# Side-chain changes in a minibinder against an actinomycete protein

The target was the protein annotated as "Replication region DNA-binding N-term" from Actinomycetes, possibly a single domain of it.

Target sequence: MTTASDRTLTEDGVTAATARALRTAMHRLLTGTARHTDGQLTKQNLWKEARVSRATMNRARTILAEWDDQVAQRSTADPEASRRDEEIHELQQKLATQKREYTDLQRRLDAATTAIAALHHDNTLLRQELAHHRADVIPIRPTASQ

Starting binder: SESPFLRGVRALIRVALEIAKEFLRHLLANGGKDDERMRKLRKKFEELLEYSRAFGFEDIAEEIERILNA

Modelled complex:
């Protein structure tokens, strides 16, 4: 049951429930306990982890400022780890794109070769039927056969 | 002069060959890092070659042979 305090708007114009969802998502991302995302420290993951829209997150300016501050503090405290996280994210994006491209090409190629195989099979059966029909007629020594 | 059936099969083999060539370009752009995918793709080219020969499409068969021997 949603309480009346959950429907109260914050100074940013989002509900208290929305603000709590965003702060809970921020905590999960910062502590590596993400439930709905891959855990990368991005604003996209913030709204996905909170299960709110990008527009809703963008209205929560105070929470976004806190997020930016927490991410910056983390980068300052361990800049090498932050750089590695960025590199991992970039590689993951490239791998996902490459996988989609290969999956699409593979699906299209398999569909085309399956169609070709079916046509070849039907053609083979028709040729076999024609050969059977000819074998049922006793051939008289032809001068130009076959 | 090809029958409408053979024109259709030729067109379908051409489509499959162009898809296979695009796949090859993608694998080569990645430095051939996926030997299993390259092997599977080579088998697809071999299948298309076999079909091209079975249907008498010598121009397509020669094109595929050049790809396989490169």
């Amino acid at each position: 049951m949603t309480t009346a305090s959950d429907r109260t708007l914050t100074e940013d114009g989002v509900t208290a429930a929305t603000a709590r969802a965003l702060r809970t998502a921020m905590h999960r991302l910062l502590t590596g306990t993400a439930r709905h995302t891959d855990g990368q420290l991005t604003k996209q993951n913030l709204w996905k982890e909170a299960r709110v829209s990008r527009a809703t997150m963008n209205r929560a300016r105070t929470i976004l400022a806190e997020w930016d501050d927490q991410v910056a503090q983390r980068s300052t405290a361990d800049p090498e780890a932050s750089r590695r996280d960025e590199e991992i994210h970039e590689l993951q994006q490239k791998l996902a794109t490459q996988k989609r491209e290969y999956t699409d090409l593979q699906r299209r190629l398999d569909a085309a070769t399956t169609a070709i195989a079916a046509l070849h099979h039907d053609n083979t059966l028709l040729r076999q039927e024609l050969a059977h029909h000819r074998a049922d007629v006793i051939p008289i020594r032809p001068t130009a056969s076959q | 002069s090809e029958s409408p059936f053979l024109r259709g099969v030729r067109a379908l083999i051409r489509v499959a060959l162009e898809i296979a060539k695009e796949f090859l370009r993608h694998l080569l752009a990645n430095g051939g890092k996926d030997d299993e995918r390259m092997r599977k793709l080579r088998k697809k080219f071999e299948e298309l070659l076999e079909y091209s020969r079975a249907f008498g499409f010598e121009d397509i068969a020669e094109e595929i042979e050049r790809i396989l021997n490169a």

The site was a helical stretch of the target, roughly Q98 to N123, where Y102, L105, L109 and I116 lay among polar neighbours such as D110, T113 and H120. The 70-residue binder faced it with two helices, and any residue numbered above 70 belongs to the target. All structures and binding effects here were computed, not measured. Each design was made from, and compared with, the best so far, called the incumbent.

## 1. L27F/R37W

Binder L27 (helix 1) and R37 (helix 2) both rested on target Y102. The prediction flagged L27F/R37W as a possible affinity loss. No reliable pose emerged. Two bulky rings may have crowded Y102, though neither change was tested alone.

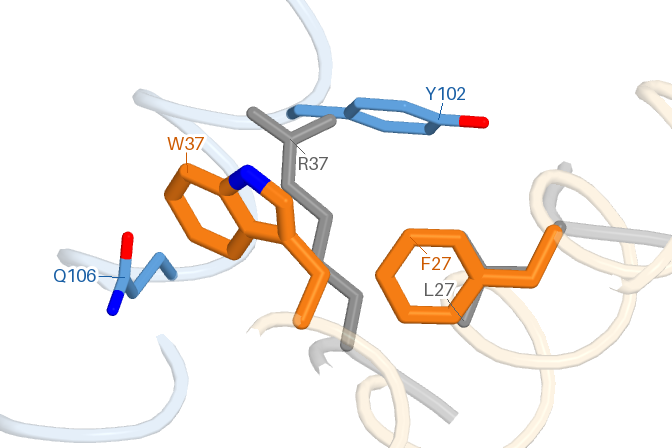
L27F/R37W near target Y102 and Q106, with old side chains gray, new ones orange and target residues blue. Dashes in these pictures mark polar contacts in a single prediction; only those that persist from model to model count as bonds in the text.

## 2. E50F

E50, on binder helix 2, had no stable target contact. With E50F, predicted affinity rose, and this design became the incumbent. F50 lay against target H120, suggesting that the ring supplied packing that the flexible, charged glutamate had not.

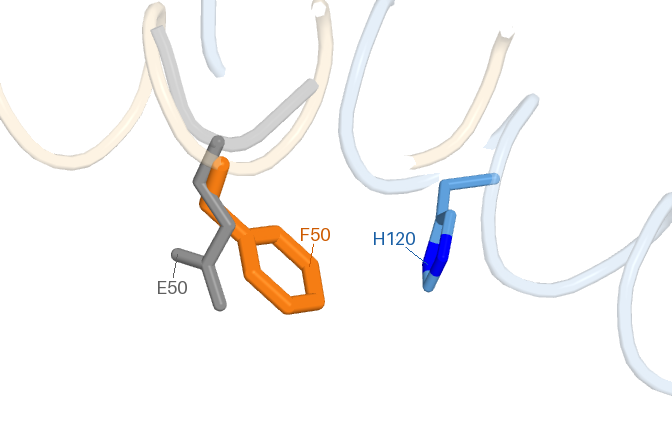
E50F beside target H120.

## 3. F55L

F55, on helix 2, touched target H120 and N123. The F55L design was predicted to be a far worse binder than the incumbent. Its placement was uncertain. Leucine kept the hydrophobic character but probably lacked the ring's reach and flat face.

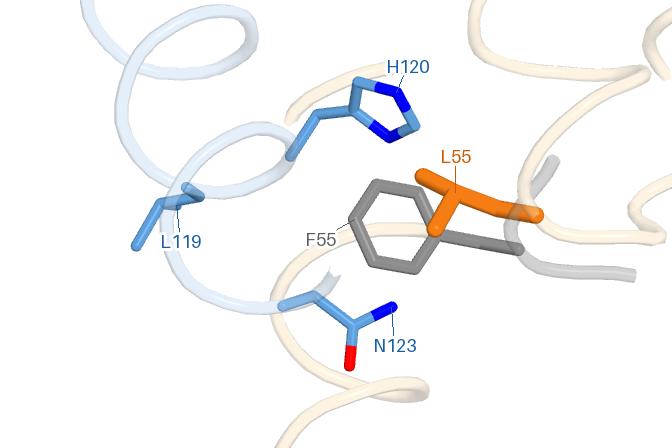
F55L with target L119, H120 and N123.

## 4. I19S/K44L

I19 (helix 1) touched target R108 and L109. K44 (helix 2) touched L109, formed a salt bridge with D110 and hydrogen-bonded to T113. Modelling flagged I19S/K44L as a possible large affinity loss. The pose was unresolved. Serine offers little hydrophobic surface and leucine cannot make lysine's polar bonds, so either change could have been responsible.

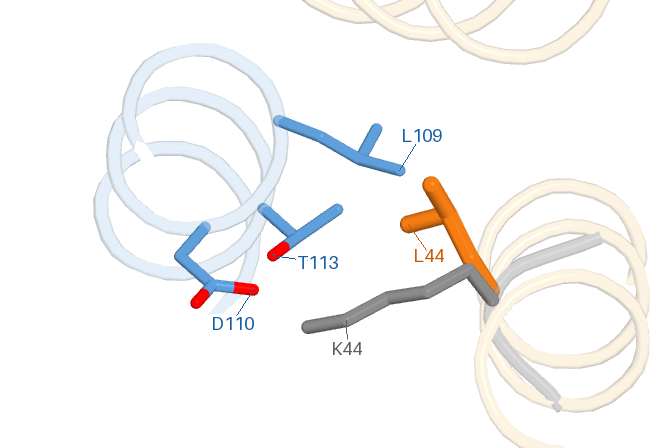
K44L laid onto the earlier design's pose, with target L109, D110 and T113.

## 5. L12Q

L12, on helix 1, sat against target A115 and I116. When L12Q went into the binder, computed affinity fell. Q12 only grazed A115, I116 and L119, its amide presumably a poor match for that nonpolar patch.

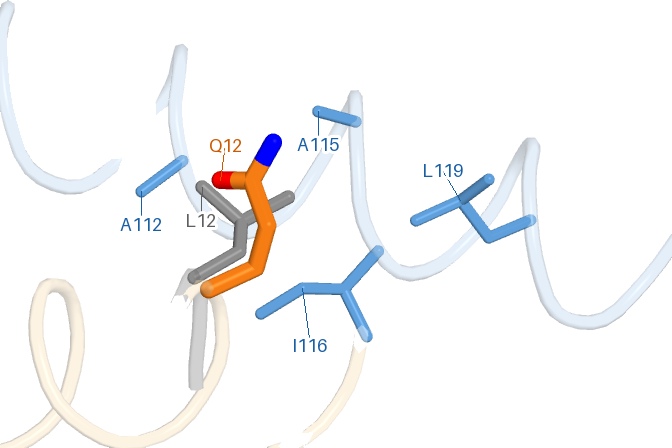
L12Q with target A112, A115, I116 and L119.

## 6. L27F/F55L

Binder L27 met target Y102, while F55 met H120 and N123. The L27F/F55L design was expected to bind far worse than the incumbent. It could not be placed with confidence. F55L alone had cost heavily, and L27F evidently did not rescue it.

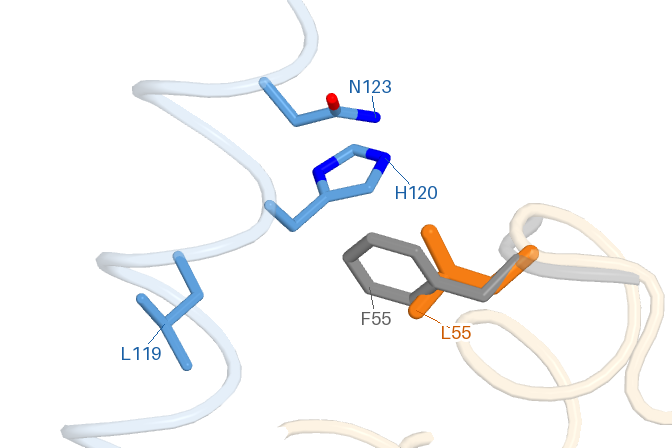
F55L laid onto the earlier design's pose, with target L119, H120 and N123.

## 7. E47S

E47, on helix 2, only brushed target T113. The calculation flagged E47S as a possible large affinity loss. No dependable pose resulted, and so faint a contact did not explain the drop. Serine's weaker preference for helices may have contributed.

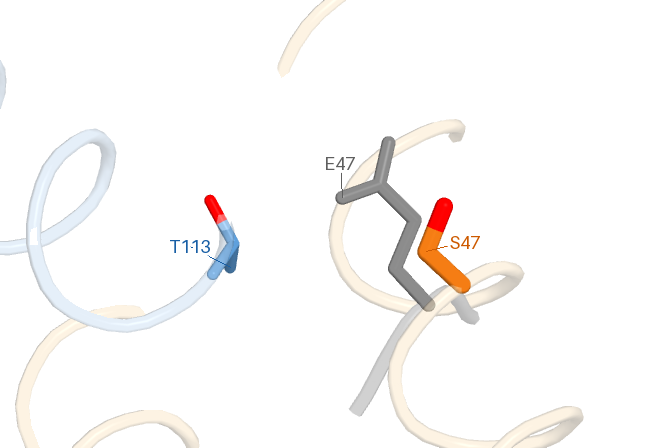
E47S beside target T113.

## 8. E22M/F55Q

E22 (helix 1) lay on target L105, and F55 on H120 and N123. With E22M/F55Q, predicted affinity fell. The binding geometry was uncertain. Losing the F55 ring was a plausible cause, given design 3, but the effect of E22M was not isolated.

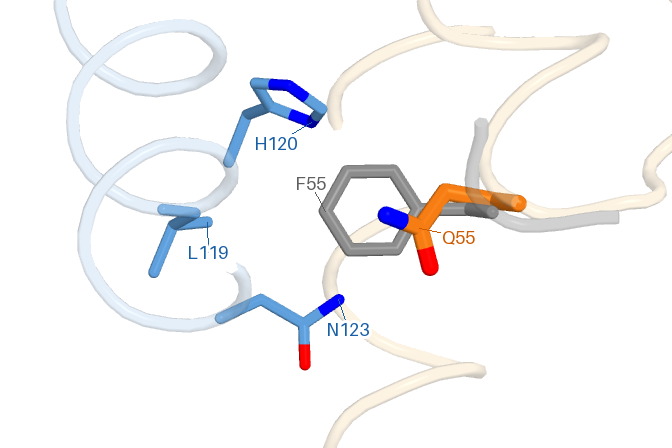
F55Q with target L119, H120 and N123.

## 9. R37W/A54L

On helix 2, R37 touched target Y102, and A54 skimmed H120 and R127. The R37W/A54L design was modelled as a worse binder than the incumbent. It had no clear pose. Both designs containing R37W lost ground, hinting that tryptophan fitted poorly, but each carried a second change.

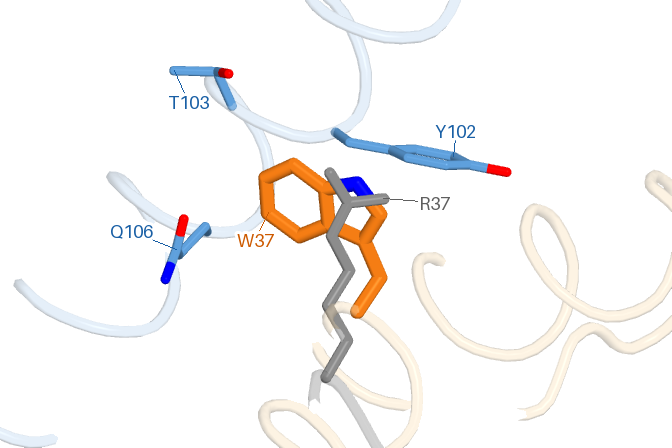
R37W with target Y102, T103 and Q106.

## 10. E47Q/Y51F

E47 lightly touched target T113, and Y51, also on helix 2, covered I116, A117 and H120. The prediction flagged E47Q/Y51F as a possible affinity loss. Both new residues kept those contacts, but distant binder H26 lost a hydrogen bond to target E101. That bond, the glutamate's charge or the tyrosine's hydroxyl might have mattered.

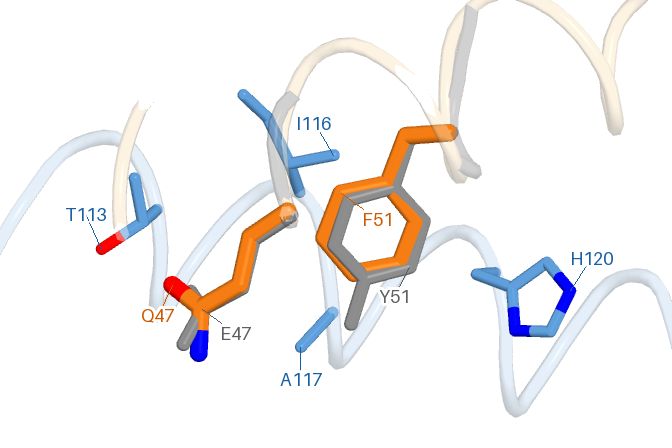
E47Q/Y51F with target T113, I116, A117 and H120.

## 11. F23K

F23, on helix 1, nestled among target Y102, L105 and Q106. When F23K was introduced, computed affinity fell sharply. No trustworthy pose remained, probably because burying a charge against this largely nonpolar surface was costly.

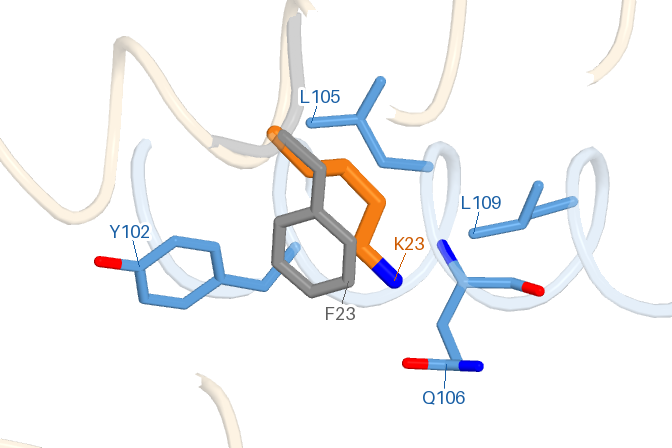
F23K laid onto the earlier design's pose, with target Y102, L105, Q106 and L109.

## 12. I13N/Y51L

Binder I13 (helix 1) and Y51 shared target I116, with Y51 also reaching A117 and H120. The I13N/Y51L design was predicted to bind far worse than the incumbent. Its placement was unresolved. A polar amide and a shorter side chain may together have stripped the hydrophobic cover from I116.

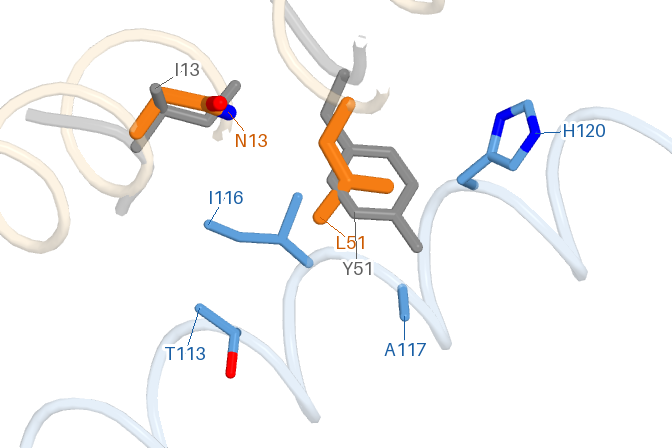
I13N/Y51L with target T113, I116, A117 and H120.

## 13. L12V

Binder L12 contacted target A115 and I116. Modelling flagged L12V as a possible affinity loss. The pose was uncertain. Valine is nonpolar but shorter and branched nearer the backbone, so, taken with L12Q, this suggested that both shape and hydrophobicity mattered.

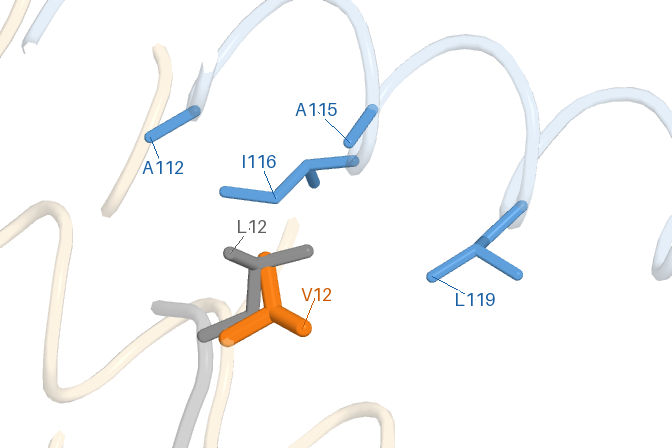
L12V with target A112, A115, I116 and L119.

## 14. Y51T

Binder Y51 spanned target I116, A117 and H120. With Y51T, expected affinity fell steeply. No convincing pose was found. Threonine was probably too small to bridge that surface, which phenylalanine had still covered in design 10.

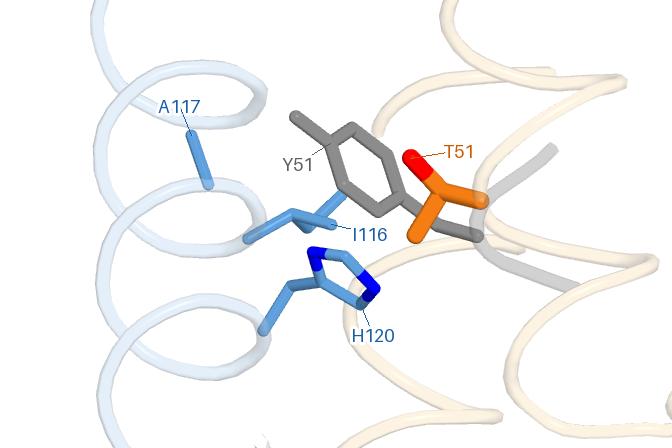
Y51T with target I116, A117 and H120.

## 15. H26M/F50Y

H26 (helix 1) hydrogen-bonded to target E101 and touched Y102, while F50 lay on H120. The H26M/F50Y design was predicted to be a better binder than the incumbent, and replaced it. M26 packed against E101 and Y102 without the hydrogen bond, and Y50 stayed on H120. Methionine's pliable chain or tyrosine's more polar ring may have helped, but their effects were not separated.

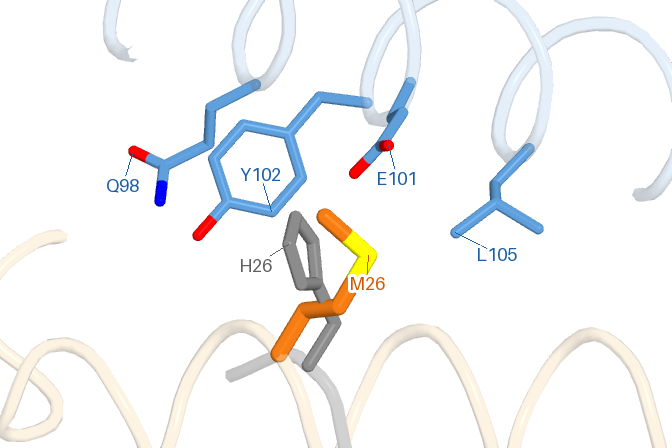
H26M with target Q98, E101, Y102 and L105.

## 16. F23M

Binder F23 still touched target Y102, L105 and Q106. The calculation flagged F23M as a possible affinity gain, making this design the incumbent. M23 kept those partners and added L109. Binder M26 also reached target Q98, while binder N30 lost hydrogen bonds to Q98 and Y102. Flexible like lysine but uncharged, methionine probably followed this surface more closely than the rigid ring.

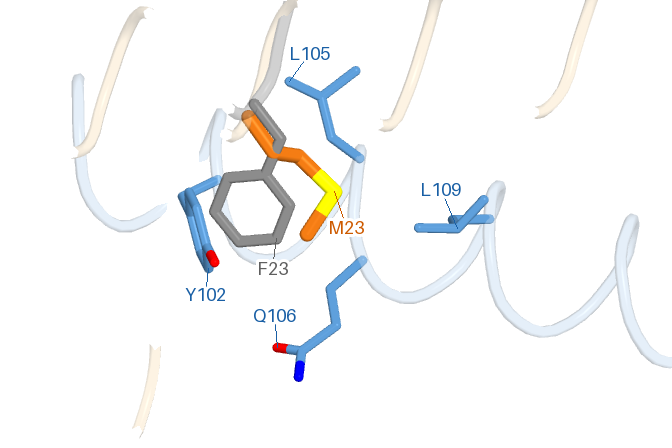
F23M with target Y102, L105, Q106 and L109.

## 17. D35T

D35, on helix 2, made no lasting target contact. When D35T went in, predicted affinity held about level, and the incumbent stayed. T35 made no lasting contact either, which likely explained the tolerance.

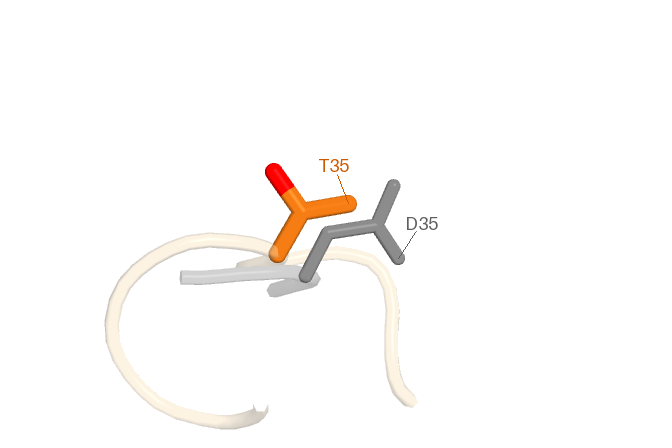
D35T, with no target residue close enough to draw.

## 18. L41V

L41, on helix 2, grazed target L109. The L41V design was computed to bind about as well as the incumbent and was not kept. V41 brushed Y102 instead, and binder M26 lost contact with target E101. Position 41 seemed peripheral enough to accept a smaller nonpolar residue.

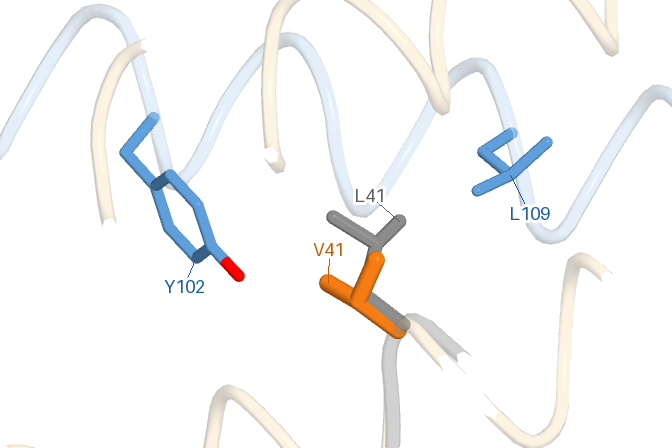
L41V with target Y102 and L109.

## The best design

Design 16, carrying F23M/H26M/E50Y relative to the start, was best overall. It was predicted to bind far better than the starting design, with a confidently modelled interface.

Final sequence: SESPFLRGVRALIRVALEIAKEMLRMLLANGGKDDERMRKLRKKFEELLYYSRAFGFEDIAEEIERILNA

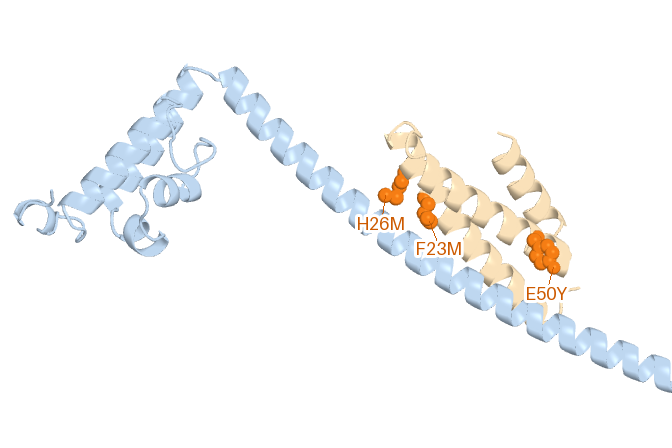
The whole final complex, with the target pale blue, the binder pale orange and side chains that differ from the start as orange spheres.

## What this target wants from a binder

The predictions favored nonpolar cover along the target helix. On binder helix 1, that meant leucine at 12 against target A112, A115 and I116, and methionine at 23 across Y102, L105, Q106 and L109. Binder I13, I19, M26 and L27 extended the cover, although each was varied only alongside another change.

On helix 2, they favored aromatic rings at 50, 51 and 55 around target H120, with Y50, Y51 and F55 the best combination tried. They also favored keeping E47, for reasons the contacts left unclear. Binder K44 paired with target D110 and T113, and R37 rested on Y102, but neither was tested alone.

The predictions argued against a polar or shorter residue at 12, lysine at 23, serine at 47 and loss of the ring at 51 or 55. Less certainly, they disfavored bulky aromatics at 27 and 37. The changes at 35 and 41 made little predicted difference.